A glutamate on a β-strand of 3-dehydroquinate dehydratase from Anoxybacillus flavithermus sat in the middle of this binding site, facing a histidine, an arginine and an aspartate from a nanobody. Beside the strand ran a helix studded with more glutamates.

The target sequence: MVRFLLLNGPNLNRLGMREPHIYGHTTLAQLEKQLTEFASEYAVELTCYQSNYEGALIDQIHRAESLYDGIIFNPGAFTHYSYALRDAIASIQTPVIEVHISNIHAREPFRHQSVLAPVTAGQIVGLGVNGYRLAILALLDMVEGKGK

The starting nanobody: QVQLQESGGGLVQPGSSLRLSCAASGFEFEKYAMHWVRQAPGKGPEWVSIIGARSGGTNYATSVKGRFSISRDNPSKTLYLQMNSLRPEDSAVYYCARRKFVRVDDDGEDDDFLYRGQGTQVTVSS

Computed backbone of the complex, before any changes:
């Protein structure tokens, strides 16, 4: 049975309300519902978690190695400076795809670098909430070995 | 409220086929992945198969792959399991199931409970 974890970092609980010209109008609850329904079409069980706390995200990453076949992670601002999350991702075998709704390279200079990207399986930026759907498909391809 | 009712079990000889059905009500059936789970006497539950929402993909436990086929009819809210080349080790109570939650709670505990029916007995014996 294929199981993925959707992991959203700080301030993603405010999705749909904060800066809709950048992030759109989809709420976190709507996003989680839409992605769960999408994953279900591919017989993928998607479990969702959001936290503003770095330690809680670390704990979920550690637990994921025994529970999930892949992680879709939007780390929020932790992307740019959390070496603790970098180390957590590097410590597990479960593939992580990093996702950003906005094109972070078109924003403030401090957003241009991900300290997490080097330890992820890949990164999807700037494609809106559709980036999450694309991450689900990419993980499924990795798990089923279709990329050979 | 979610209701699931399995049927189609029975006593059959090895090598036989059976088709299980599951009638679903109380939820938007087409929007959910559906599972078959089985439990033999004195053993824990064993996952058998999943079919995705709508017209979705399928997956199987290695013990049944190539012999069992899951399908669904969304207009009639019915889940099926076609079981071919039955073996004595397939003897169990078979349950159809749907997940209750898809979200980890704030303390990091998984809330991964299943709705399931009363089950249907399959016995494969010579």
């Amino acid at each position: 049975m294929v199981r993925f974890l959707l992991l959203n970092g700080p301030n993603l609980n405010r999705l749909g309300m904060r800066e809709p010209h950048i992030y759109g109008h989809t709420t976190l609850a709507q996003l989680e519902k839409q992605l769960t329904e999408f994953a279900s079409e591919y017989a993928v069980e998607l479990t969702c978690y959001q936290s503003n706390y770095e330690g809680a995200l670390i704990d979920q990453i550690h637990r994921a190695e025994s529970l999930y076949d892949g992680i879709i992670f939007n780390p929020g601002a932790f992307t740019h400076y959390s070496y603790a999350l970098r180390d957590a991702i590097a410590s597990i075998q479960t593939p992580v795809i990093e996702v950003h709704i906005s094109n972070i390279h078109a924003r403030e200079p401090f957003r241009h670098q991900s300290v997490l990207a080097p330890v992820t399986a890949g990164q999807i930026v700037g494609l809106g909430v559709n980036g999450y759907r694309l991450a689900i498909l990419a993980l499924l391809d990795m798990v089923e070995g279709k990329g050979k | 409220q979610v209701q699931l009712q399995e049927s189609g079990g029975g006593l059959v000889q090895p090598g036989s086929s059976l088709r299980l059905s599951c009638a679903a009500s109380g939820f938007e059936f087409e929007k959910y992945a559906m599972h078959w789970v089985r439990q033999a006497p004195g053993k824990g539950p064993e996952w058998v198969s999943i079919i995705g929402a709508r017209s979705g993909g399928t997956n199987y436990a290695t013990s049944v792959k190539g012999r069992f086929s899951i399908s669904r009819d969304n207009p009639s809210k019915t889940l099926y399991l076609q079981m071919n080349s039955l073996r004595p080790e397939d003897s169990a109570v078979y349950y159809c199931a749907r997940r209750k939650f898809v979200r980890v709670d704030d303390d990091g505990e998984d809330d991964d409970f299943l709705y399931r029916g009363q089950g249907t007995q399959v016995t494969v014996s010579s």

Every structure and binding effect described here is a computational prediction, not a measurement. Residues are numbered sequentially along each chain, with no antibody numbering scheme.

That central glutamate was target E45, and its binder neighbours were H35 in CDR1 and R99 and D112 in CDR3. CDR2 covered the helix end at target S40 and E41, while CDR3 paired its backbone with target C48. Each step changed the best design so far, called the reference, and was compared with it.

Carrying G57I/V102T/D110P, the complex was predicted to be far more stable than the starting one. In CDR2, G57 had made a backbone hydrogen bond with target E41, whereas I57 rested against target Y42. In CDR3, P110 gave up the aspartate's salt bridge to target R63 and hydrogen bond to target Y68, settling on target L67. T102 only grazed the strand where valine had bonded to target C48. The new hydrophobic contacts plausibly outweighed the polar losses, and all three changes entered the reference.

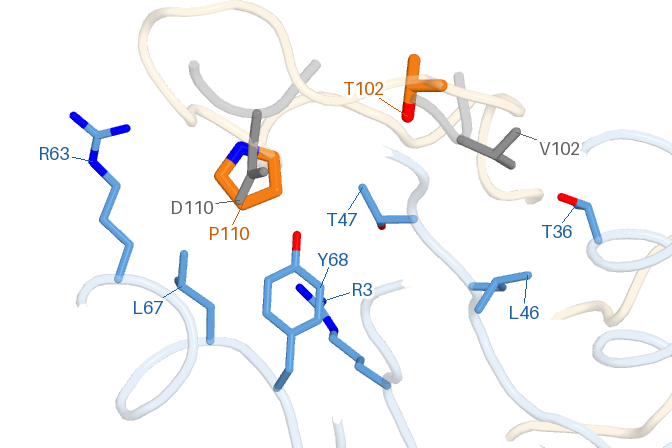
V102T and D110P near target T47, R63, L67 and Y68, with old side chains in gray, new ones in orange and target residues in blue. These views use one predicted model apiece and draw its polar contacts as dashes; the description keeps to bonds found in a majority of the models.

Once S55F/V104N was made, the modelled interaction was undermined. In CDR2, S55 had hydrogen-bonded to the backbone of target E41, while phenylalanine just lay against target E41 and Y42. In CDR3, N104 kept the backbone bond to target C48 but exchanged valine's packing on target Y49 for a hydrogen bond to target Q60. Either trade could have been the cost, and the reference stood.

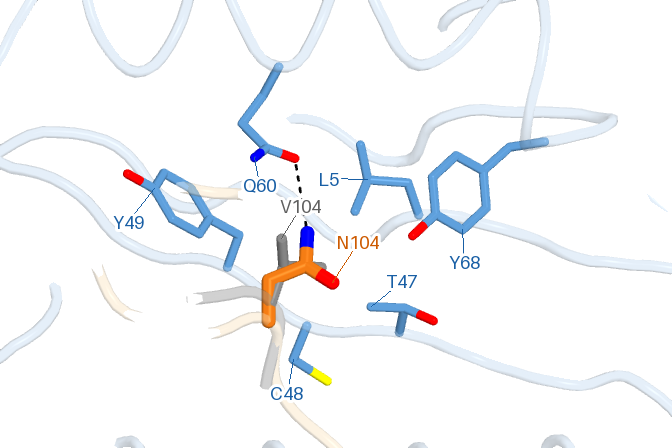
V104N beside target C48, Y49 and Q60.

What A33S/V104P did, basically, was reduce predicted binding, so it was dropped. S33 in CDR1 added a hydrogen bond to the backbone of target S40. P104 touched target T47, Y49 and Q60, but proline has no backbone NH, which probably explains why the pairing with target C48 disappeared. Binder R99 also lost its salt bridge to target E45.

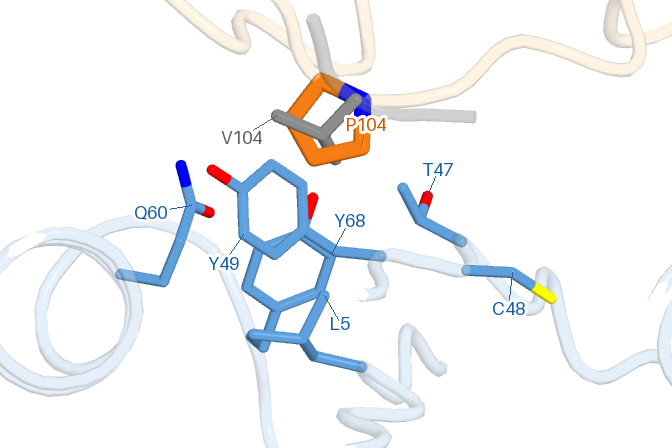
V104P with target T47, C48, Y49 and Q60.

The F101K/R103I/G108Y variant was predicted to bind far less tightly than the reference and was set aside. Of these CDR3 residues, F101 had made no lasting contact, R103 had formed a salt bridge with target E32, and G108 had skimmed target Q60 and R63. The variant could not be placed reliably, so a lost charge pair and crowding by tyrosine are only guesses.

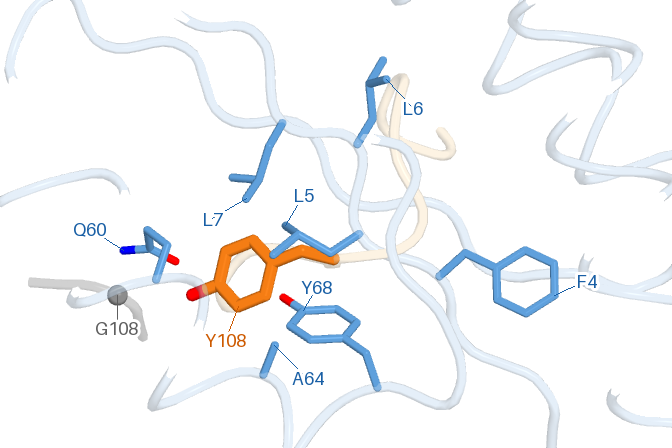
G108Y, laid onto the earlier design's pose, near target Q60, A64 and Y68.

R99L/D106I is worth a look, because it impaired computed binding. Leucine still leaned on target E45 but could supply neither arginine's salt bridge to it nor the hydrogen bond to target T47. Further along CDR3, I106 brushed target Y49 and Q60 where aspartate had no stable contact, apparently too little to compensate. Neither change was kept.

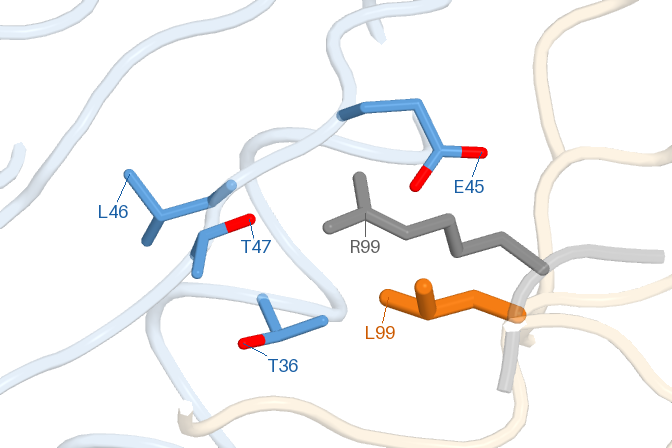
R99L beside target E45, L46 and T47.

With E30D/F101N, the modelled complex appeared more stable, and it became the reference. D30 in CDR1 came just within reach of target E41, and binder R54 gained a backbone hydrogen bond to that same glutamate. Position 101 had no firm contact before or after. These small shifts do not really explain the gain.

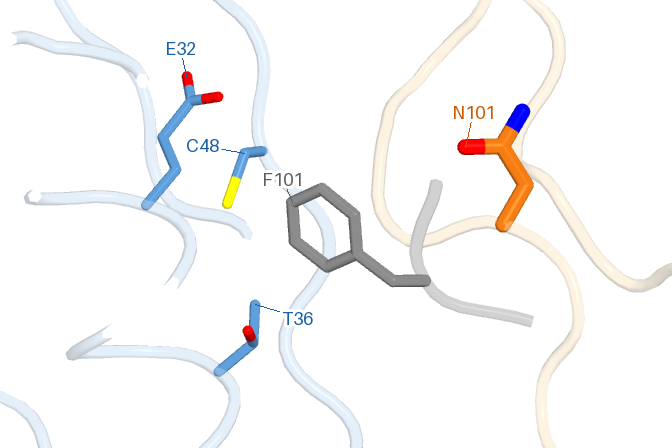
F101N with target E32, T36 and C48.

Once A33T/H35Y was made in CDR1, the predicted interaction was badly undermined. T33 added a hydrogen bond to the backbone of target S40. Y35 still touched target M1 and bonded to target E45, but lacked histidine's packing against that glutamate. Binder R54 also lost its packing and backbone bond with target E41, so the larger side chains may have nudged CDR2 aside. The reference stayed.

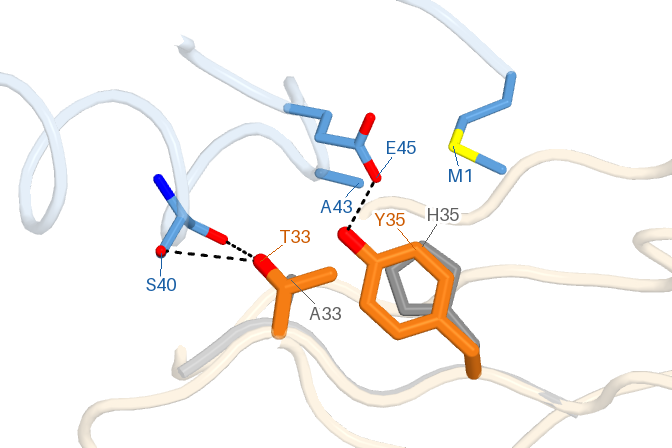
H35Y and A33T facing target M1, S40, A43 and E45.

What K31R/I50W/R54N did was sharply reduce expected binding. In the reference, which was retained, K31 of CDR1 sat near the like-charged target K33, while in CDR2, I50 rested on target A43 and R54 formed a salt bridge with target E41. No trustworthy arrangement emerged for the variant. Tryptophan may have been too bulky, and asparagine could not replace the charge.

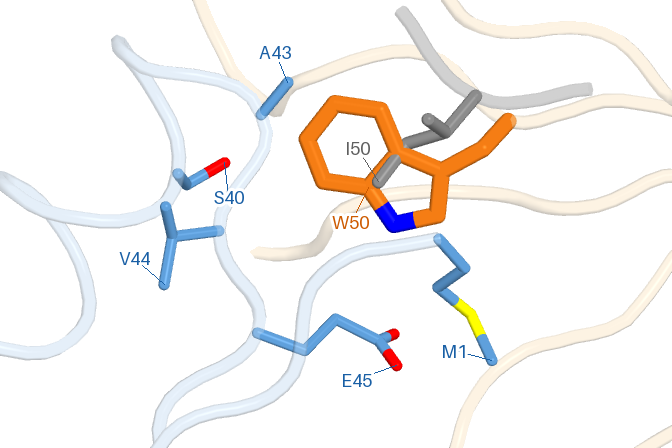
I50W near target M1, A43, V44 and E45.

The Y32S/R54E variant was computed to bind far less tightly than the reference and was discarded. E54 kept the backbone bond to target E41 but turned a salt bridge into a meeting of negative charges, a likely penalty. S32 in CDR1 lost tyrosine's light touch on target S40, and binder G108 lost its backbone bonds to target Q60 and R63.

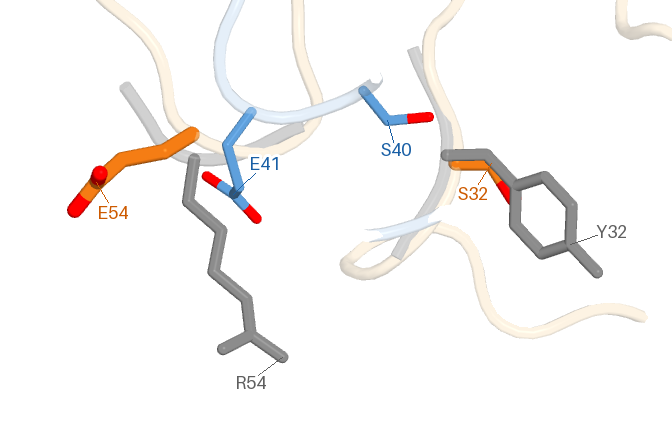
R54E and Y32S beside target S40 and E41.

A33S/R99F/T102G is worth a look, because it hardly moved predicted binding. F99 gave up arginine's polar bonds to target E45, L46 and T47 but lay against target M1 and E45. In the reference, T102 by now touched target T36 and paired with the backbone of target C48; glycine kept only the pairing. S33 bonded to the backbone of target S40, and binder I57 reached target A43. Gains and losses seem to have cancelled, and the reference was unchanged.

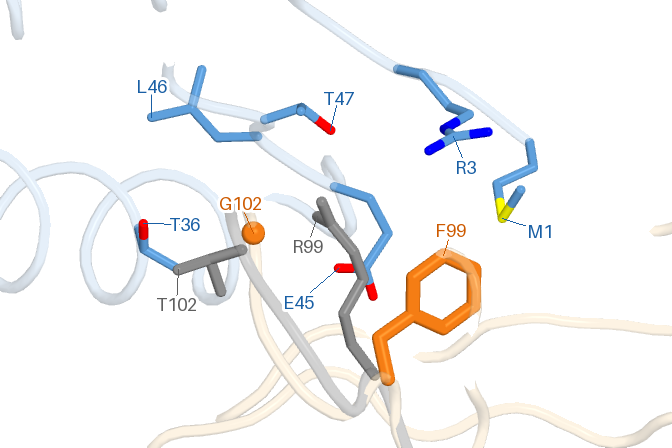
R99F and T102G with target M1, T36, E45 and T47.

Carrying I57Q/R99S, the modelled complex appeared less stable than the reference and was not kept. Q57 still lay on target Y42. S99 hydrogen-bonded to target E45 but lacked arginine's charge and its reach to target L46 and T47. A new contact between binder F113 and target R3 apparently did not make up the difference.

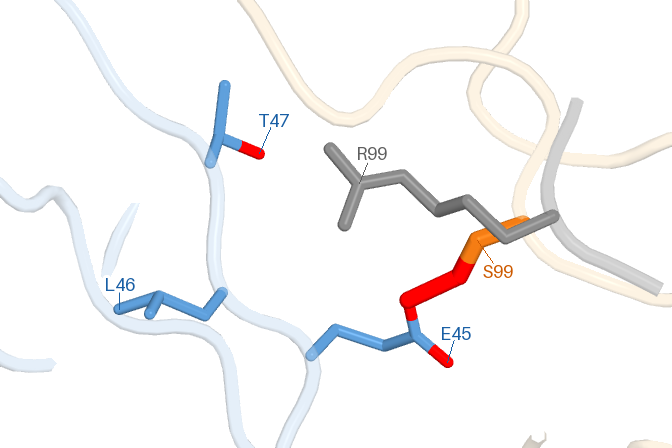
R99S beside target E45, L46 and T47.

Once R99P/T102I was made, the computed interaction was severely weakened, and the reference held. P99 retained only packing against target E45, while I102 kept the backbone bond to target C48 but left target T36. Binder G108 and P110 also let go of target Q60, R63 and L67, suggesting a wider disturbance of CDR3.

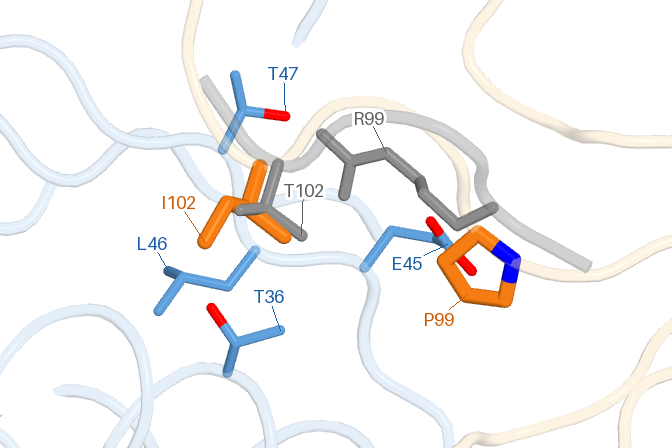
T102I and R99P near target T36, E45 and T47.

What T102H/L114G did was greatly boost predicted binding, and both changes joined the reference. H102 preserved threonine's contacts with target T36 and C48, then added packing against target E32 and C48 and a hydrogen bond to that glutamate. A flat ring that can donate hydrogen bonds plausibly suits this acidic spot between helix and strand. Position 114, late in CDR3, made no stable contact either way, though glycine may have helped the loop settle. Binder D106, P110 and D112 gained contacts with target Y49, Y68 and M1, respectively.

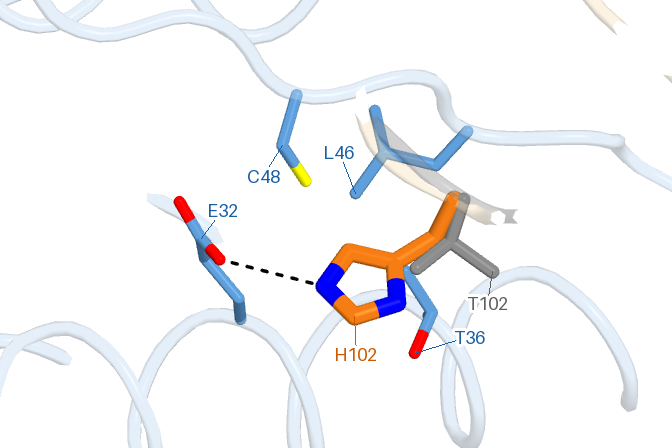
T102H among target E32, T36, L46 and C48.

The G52A/R99Q variant was expected to bind far less tightly than the reference and was dropped. In CDR2, A52 pressed on target E41 and A43, which glycine had only skimmed. Q99 still touched target E45 but made none of arginine's polar bonds, and binder H102 came away from target E32. The added methyl, the missing charge or both may have shifted the fit.

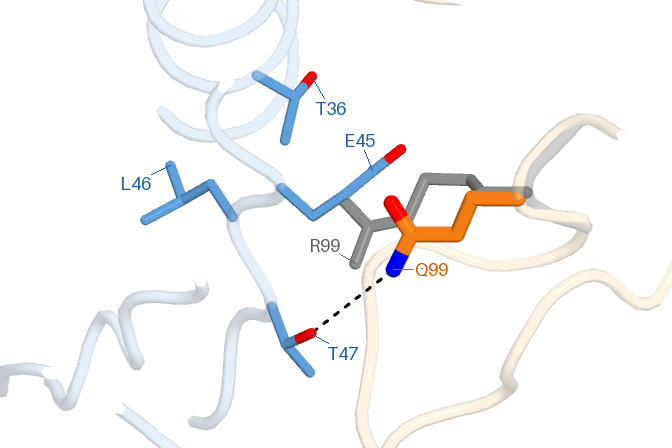
R99Q with target T36, E45, L46 and T47.

R103H/D106S/D112R deserves a look, because it impaired modelled binding. H103 replaced the salt bridge to target E32 with a hydrogen bond, and S106 lost aspartate's bonds to target Y49 and Q60. D112 had sat near the like-charged target E45 but also formed a salt bridge with target R3, where arginine now set positive against positive. Any of these CDR3 changes could have hurt, and none was kept.

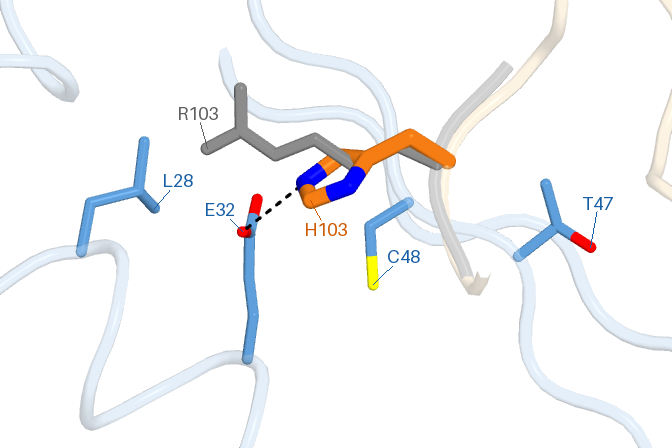
R103H near target L28, E32 and C48.

Carrying N59S/V104K/D107S, the predicted complex appeared about as stable as the reference, which stayed. K104 preserved valine's backbone bond to target C48 and its packing on target T47 and Y49, probably through lysine's long hydrocarbon stem. A new hydrogen bond to target Q60 may have offset its nearness to positive target R63 and the lost packing of binder P110. Positions 59 in CDR2 and 107 in CDR3 were marginal before and after.

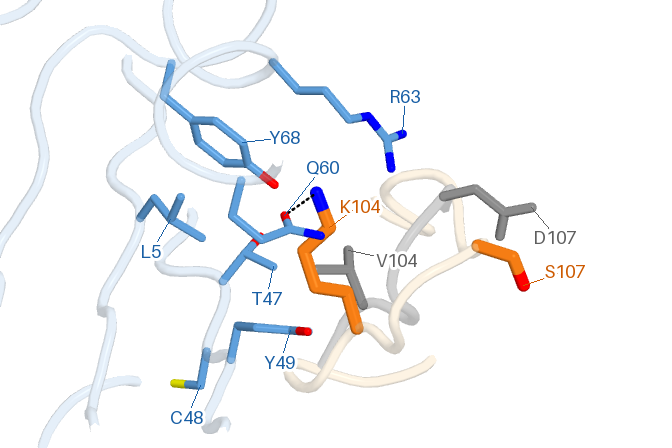
V104K and D107S with target T47, Y49, Q60 and R63.

Once G52Y/R103I/D112G was made, the predicted interaction was heavily undermined, and the variant was discarded. It could not be positioned with confidence, so explanations are tentative. Tyrosine may not have fitted where G52 lay close to target S40, E41 and A43, and the other changes removed the salt-bridge partners of target E32 and R3.

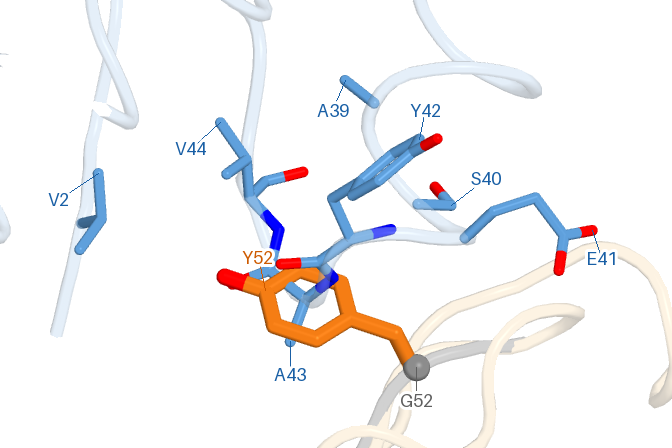
G52Y, laid onto the earlier design's pose, near target S40, E41, Y42 and A43.

The best design overall carried E30D/G57I/F101N/V102H/D110P/L114G and was predicted to bind far better than the start.

Its sequence: QVQLQESGGGLVQPGSSLRLSCAASGFEFDKYAMHWVRQAPGKGPEWVSIIGARSGITNYATSVKGRFSISRDNPSKTLYLQMNSLRPEDSAVYYCARRKNHRVDDDGEPDDFGYRGQGTQVTVSS

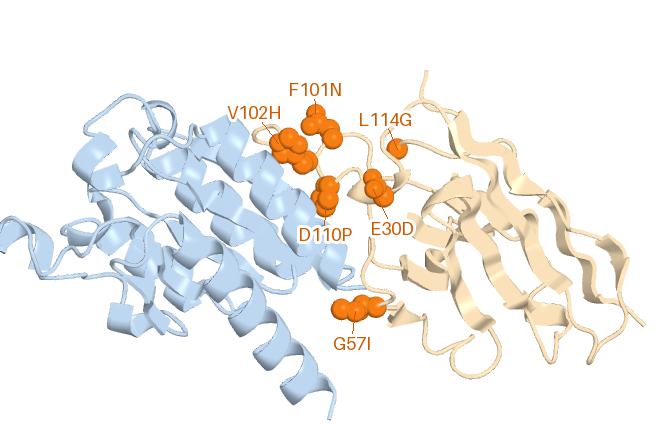
The whole final complex, with the target in pale blue, the binder in pale orange and side chains that differ from the start as orange spheres.

For this target, the predictions favor a binder that answers the glutamates with positive charges or hydrogen-bond donors: R54 for target E41, H35 and R99 for target E45, and H102 and R103 for target E32. They favor a CDR3 backbone paired with target C48 at binder positions 102 and 104, with a side chain at 104 that can lie on target Y49. At the edges, the best design set nonpolar I57 on target Y42 and P110 on target L67 and Y68, with acidic D112 facing target R3. Because changes always came in groups, each individual preference is an inference.

The predictions argue against reversing the charges at binder positions 54 and 112, putting proline at 99 or 104, and adding bulk at 35, 50 or 52. They also favor keeping arginine at 99: of the variants without it, only one held level, and it had a phenylalanine reaching target M1, alongside other changes.